Student: The target is a glyoxalase/fosfomycin resistance/dioxygenase domain-containing protein.

Target sequence: MTTRLIPYIQFAGAAREAVTFYQEVFGGELTISTFGDFGMPGADPSHVMHSELKADGFDLMGADGLEPDQVVGETRISAAFMSDEVERVLGWFARLSDGGTVRQPLEKQVWGDMYGEVTDRFGVRWMFNVALPGDDAPLA

Starting binder: SMARASLRREGGKRIIIMKFKPGVTEEDIRRMYEGMRNAFRKWFGDTDKLVVRHDPENREIIIEIDDSFEFNKRLMLILRDILRYLMQ

Predicted structure:
């Protein structure tokens, strides 16, 4: 097994909703265990103790490890997708934008790639750089 | 904090022992044991390379992990979550 980097996203009660949304956006196999599933006393039994989304080409993890007062400000980290699958990424960007904030519209740049940024409705920041075919086809 | 944890390495295995403090009821320990057993089966399937045991006399839950267990690294992240909750 080689070294792998897997984003582990912390929430304060929203983890199930968030990882289910990411499964709807990206596809893949989602596994969730709650504090109730582990029999943990004292915790909200519906809160997520651990979850994993195994998507095509990447994995995500999520849990309800934050107290509400630990959800402050914006993170300094964004998850960045580098892809040449134009149609796929356009779909992902649109769906992540639903209920979120488009920080930079996903559109062609002067260097020929498309670039965009979105903060989704759960506060997770995403960046996309999409390589286009070598020609500068007319865009709107 | 609900428990203290220790690690032993014996015979190509890691043995993690969670000893529960007096404030944790026997019923809670039993529920956690059953929950861990069920959850590990869900994540990893049935295997003799990952065994969860309950020692009610000593108020312990013991997790025995063979070094050859192919999901060892994924298991360690789940164990981290469990242990952080129990030992905080």
């Amino acid at each position: 097994m080689t070294t792998r980097l897997i984003p582990y996203i912390q929430f304060a009660g929203a983890a199930r909703e968030a990882v289910t949304f990411y499964q709807e956006v990206f596809g893949g196999e989602l596994t969730i265990s709650t504090f109730g599933d582990f029999g943990m006393p004292g915790a909200d039994p519906s809160h997520v103790m651990h979850s994993e989304l195994k998507a095509d080409g990447f994995d995500l993890m999520g849990a309800d490890g934050l107290e509400p007062d630990q959800v402050v400000g914006e993170t300094r980290i964004s998850a960045a997708f580098m892809s040449d699958e134009v149609e796929r990424v356009l779909g992902w960007f649109a769906r992540l934008s639903d209920g979120g904030t488009v920080r930079q519209p996903l559109e062609k740049q002067v260097w020929g790639d498309m670039y965009g940024e979105v903060t989704d409705r759960f506060g997770v920041r995403w960046m996309f750089n999409v390589a286009l075919p070598g020609d500068d086809a007319p865009l709107a | 904090s609900m428990a203290r944890a220790s690690l032993r390495r014996e015979g190509g295995k890691r043995i993690i022992i969670m000893k529960f403090k007096p404030g944790v009821t026997e019923e809670d320990i039993r529920r956690m044991y059953e929950g861990m057993r069920n959850a590990f089966r869900k994540w990893f399937g049935d295997t003799d390379k990952l065994v969860v045991r309950h020692d009610p006399e000593n108020r312990e839950i013991i997790i025995e992990i063979d070094d050859s267990f192919e999901f060892n690294k994924r298991l360690m992240l789940i164990l981290r979550d469990i242990l952080r909750y129990l030992m905080q």

All structures and binding effects here are computed predictions rather than measurements.

Does G35K+D81G+Y85N leave binding increased, decreased or unchanged?

Tutor: Greatly decreased, by prediction, so the starting binder remains our best, the incumbent. Its Asp81 hydrogen-bonds to target Tyr8 and His50, its Tyr85 rests against target Phe35, Met40 and Ala43, and its Gly35 only grazes the surface. The variant has no reliable placement, and no mutation can be blamed alone.

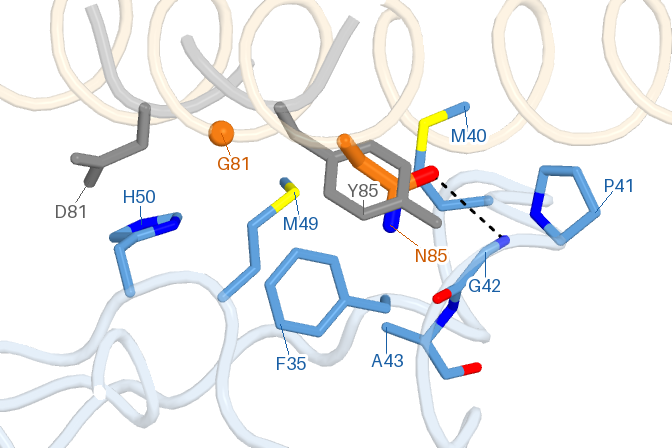
Y85N and D81G, with old side chains gray, new ones orange, and target residues including Phe35, Met40 and His50 blue. These views use one predicted model apiece and draw its polar contacts as dashes; the text goes by what most predictions agree on, which may be fewer bonds.

Student: Could you tell me whether R74E+I82N+Y85R tends to improve or spoil binding?

Tutor: It is predicted to spoil it badly. The incumbent's Arg74 forms a salt bridge with target Glu52, while its Ile82 nestles against target Phe38, Met40 and Met49. Making binder positions 82 and 85 more polar may sacrifice hydrophobic packing, though the new geometry is uncertain.

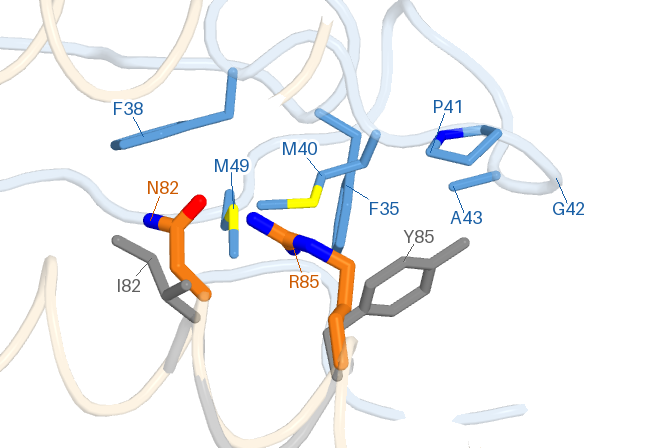
Y85R and I82N overlaid on the incumbent's pose, near target Phe35, Phe38, Met40 and Met49.

Student: My colleague thinks A39R binds more poorly than the incumbent. Is that true?

Tutor: Yes, far more poorly, according to the prediction. Binder Ala39 sits in the first helix against target Phe38. Arginine is probably too long or too charged for that spot, although no dependable pose emerges to confirm it.

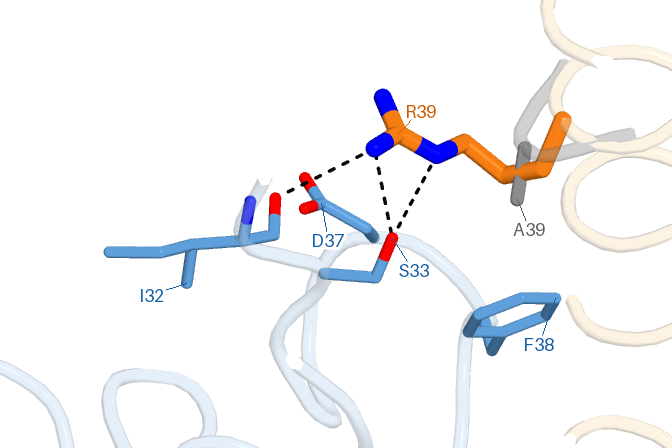
A39R beside target Ser33, Asp37 and Phe38.

Student: I'm worried W43T might wreck binding. Should I be?

Tutor: Binding is predicted to worsen, yes. Binder Trp43 spans target strand residues Thr31, His50, Ser51 and Glu52, and hydrogen-bonds to Ser33. Threonine's contacts are unresolved, but it presumably cannot cover that much surface.

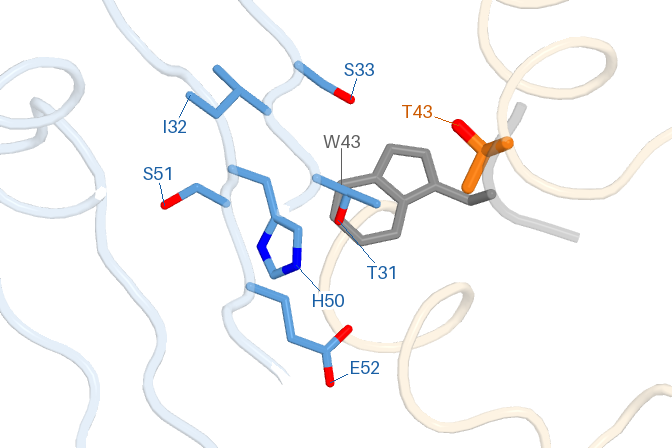
W43T with target Thr31, Ser33, His50 and Glu52.

Student: How would you classify the effect of M32Q on binding?

Tutor: As a large predicted decrease. Met32, in the binder's first helix, leans on target loop residues Met40 and Pro41. The variant cannot be placed reliably, but glutamine is similar in length, which suggests that losing hydrophobic character matters.

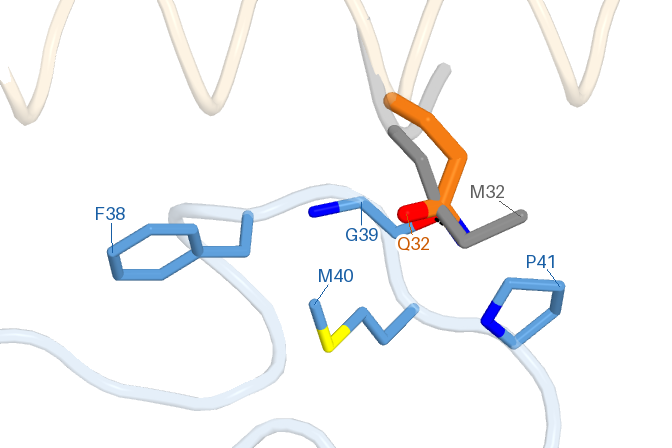
M32Q near target Met40 and Pro41.

Student: I'd appreciate knowing whether R31M+K42H improves or spoils binding.

Tutor: It is expected to spoil it severely. Binder Arg31 hardly reaches the target, whereas binder Lys42 lies against target Thr31 and hydrogen-bonds to the Ile32 backbone. Histidine may lack that reach, but with paired mutations and an uncertain pose, the cause stays open.

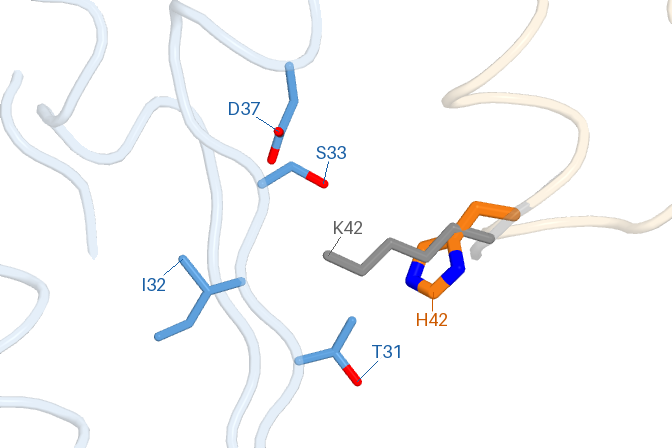
K42H beside target Thr31 and Ile32.

Student: Is Y85R alone a weaker binder than the incumbent, as my colleague believes?

Tutor: Yes, much weaker in the prediction, with no convincing bound arrangement. Besides its packing, Tyr85 in the binder's second helix hydrogen-bonds to the target backbone at Pro41 and Ala43. Arginine can donate hydrogen bonds, but probably cannot reproduce the ring's fit.

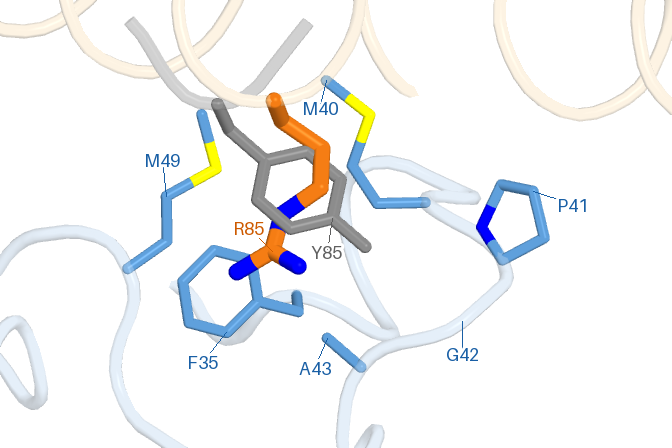
Y85R among target Phe35, Met40, Pro41 and Ala43.

Student: Should I worry about M32R+L77E?

Tutor: Yes, predicted binding falls sharply. Binder Met32 touches target Met40 and Pro41, and binder Leu77 touches target Met61. The new contacts are unknown, but either charge could be unwelcome against these nonpolar partners.

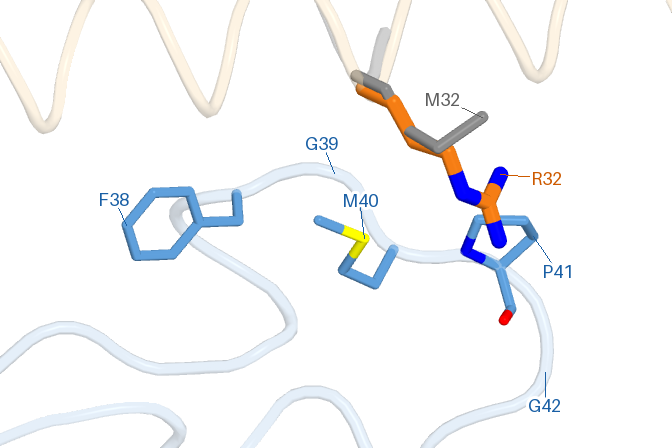
M32R superimposed on the incumbent's pose, near target Met40 and Pro41.

Student: Is binding increased, decreased or unchanged with D28I?

Tutor: Decreased, as modelled. Asp28, in the binder's first helix, contacts target Pro41, and the isoleucine variant has no trustworthy pose. A hydrophobic residue might seem to suit proline, so the contacts don't explain this loss.

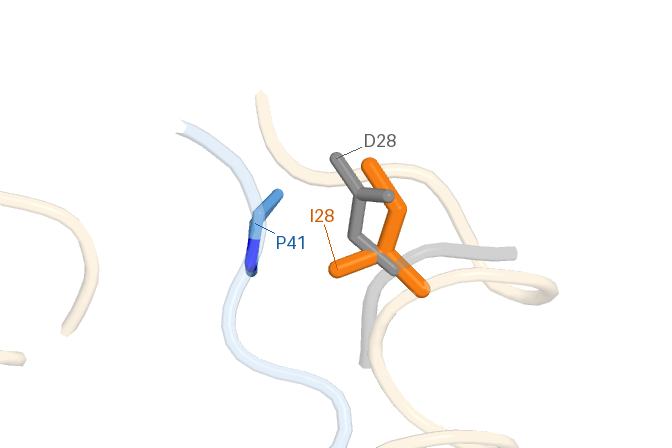
D28I next to target Pro41.

Student: Does M32V+D81T tend to help or harm binding?

Tutor: It is predicted to harm it greatly. On the binder, valine may fall short of target Met40 and Pro41, and threonine may miss aspartate's hydrogen bonds to target Tyr8 and His50. Both are also beta-branched, which helices tend to disfavor. The variant's placement is unclear.

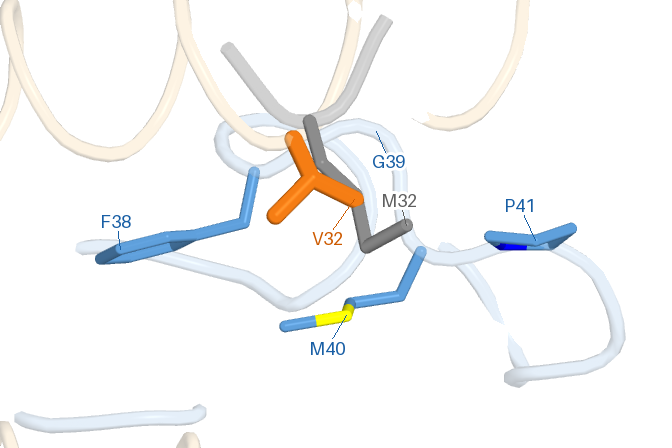
M32V facing target Met40 and Pro41.

Student: My colleague expects M2L to bind more poorly. What's your opinion?

Tutor: No, predicted binding is comparable. In this binder loop, leucine touches target Pro41 just as methionine does, so either hydrophobic side chain seems adequate. The starting design remains the incumbent.

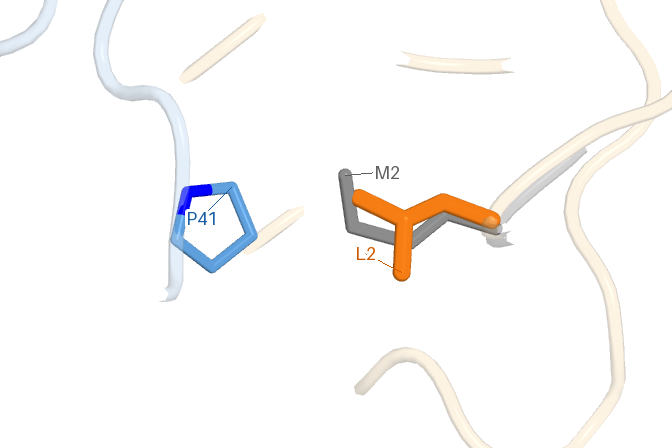
M2L beside target Pro41.

Student: I'm concerned A39V+F71E might ruin binding. Should I be?

Tutor: No, it is predicted to enhance it greatly, and becomes the incumbent. Binder Val39 keeps alanine's contact with target Phe38 and adds Ser33 and Asp37, perhaps filling space that cannot accommodate arginine. Binder loop position 71 has no persistent target contact before or after, but its contribution cannot be separated out.

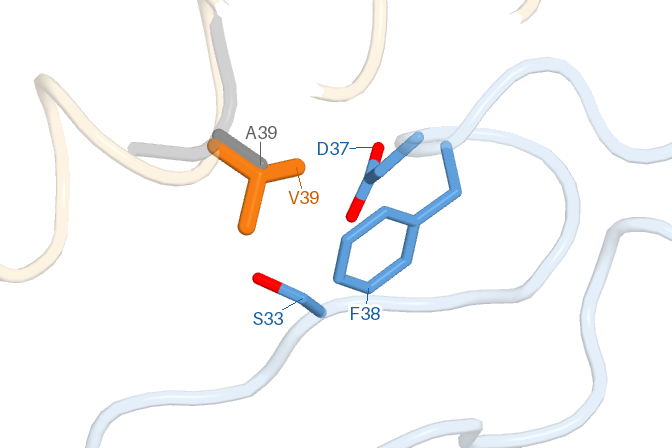
A39V with target Ser33, Asp37 and Phe38.

Student: Classify the effect of adding L77F to that incumbent.

Tutor: Predicted binding increases, so the mutation is kept. In the binder's second helix, both leucine and phenylalanine lie against target Met61. The broader ring may fit it better, as aromatic rings often pair well with methionine.

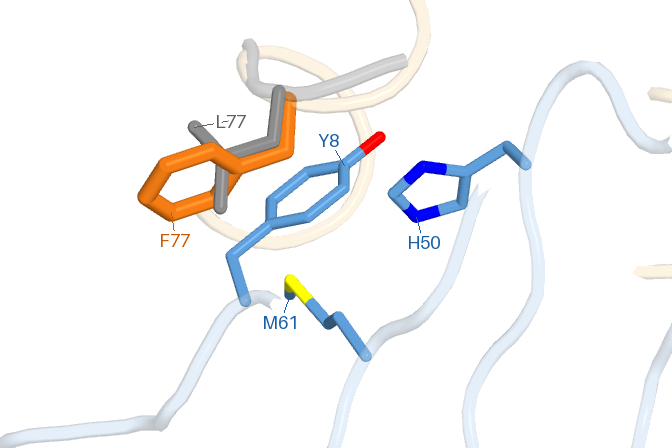
L77F near target Tyr8, His50 and Met61.

Student: Please tell me whether M36W+R80E improves or spoils binding.

Tutor: It improves predicted binding, and both mutations carry forward. Where binder Met36 only brushes target Phe38 and Met40, tryptophan settles against both and hydrogen-bonds to the Phe38 backbone. That plausibly helps, though R80E, without steady contact either way, could contribute. Meanwhile, target Met49 gains contact with binder Asp81 and loses it with binder Tyr85.

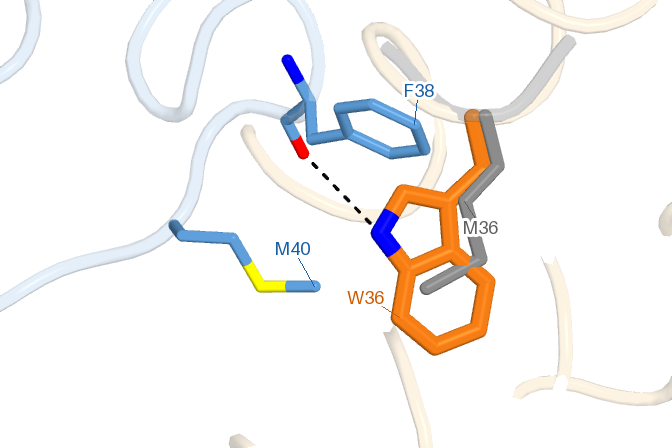
M36W alongside target Phe38 and Met40.

Student: Does G35V+Y85F bind more poorly than the incumbent, as my colleague suspects?

Tutor: Yes, far more poorly by prediction, and without a credible pose. Phenylalanine lacks the hydroxyl that lets binder Tyr85 bond to the target backbone at Pro41 and Ala43. Binder Gly35 skims target Asp37, Phe38 and Gly39, where valine might crowd them. Either mutation could be responsible, and neither is kept.

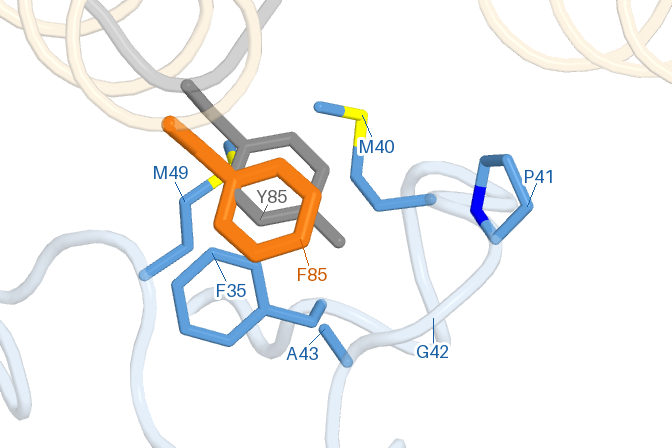
Y85F among target Phe35, Met40, Pro41 and Ala43.

Student: Should I fear that K73H+R74D+D81N wrecks binding?

Tutor: No, binding is expected to strengthen, making this the incumbent. Along the binder's second helix, His73 trades lysine's contact with target Met1 for Ile6, Met61 and a hydrogen bond to Glu52. Binder Asp74 gives up the salt bridge and sits near target Glu52's like charge, but hydrogen-bonds to target His50 and removes a positive charge near target Lys54.

Binder Asn81 retains the bond to target Tyr8 and contact with Met49, while exchanging the His50 bond for one to Met49's backbone. Binder Phe77 also gains contact with target His50. The credit belongs to the mutations jointly.

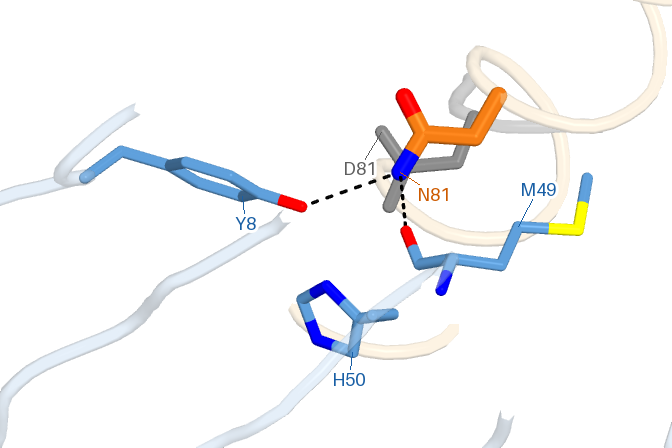
D81N with target Tyr8, Met49 and His50.

Student: Which design is best overall?

Tutor: The one carrying M36W+A39V+F71E+K73H+R74D+L77F+R80E+D81N. It is predicted to bind far better than the start, with a confidently modelled interface.

Final binder: SMARASLRREGGKRIIIMKFKPGVTEEDIRRMYEGWRNVFRKWFGDTDKLVVRHDPENREIIIEIDDSFEENHDLMFILENILRYLMQ

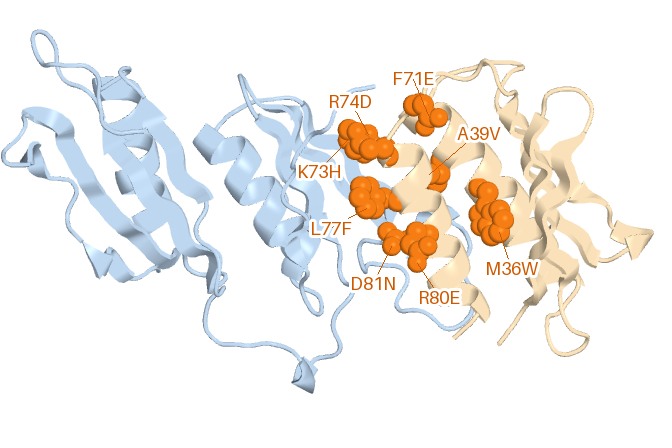
The whole final complex, with the target pale blue, the binder pale orange and mutated side chains as orange spheres.

Student: What does this target want from a binder?

Tutor: The predictions favor hydrophobic coverage of target Phe38, Met40 and Pro41, supplied by binder Met32, Trp36, a compact Val39, Ile78, Ile82 and Tyr85, with Trp36 and Tyr85 also bonding to the backbone. Against the target's strands, they favor aromatic binder residues Trp43 and Phe77, alongside hydrogen-bonding Lys42, His73, Asp74 and Asn81. The original salt bridge appears dispensable in that setting.

They disfavor isoleucine at binder position 28, glutamine at 32, threonine at 43, and arginine at 39 or 85. Keeping Gly35 and avoiding glycine or threonine at 81 also looks prudent, though that evidence comes only from combined mutations.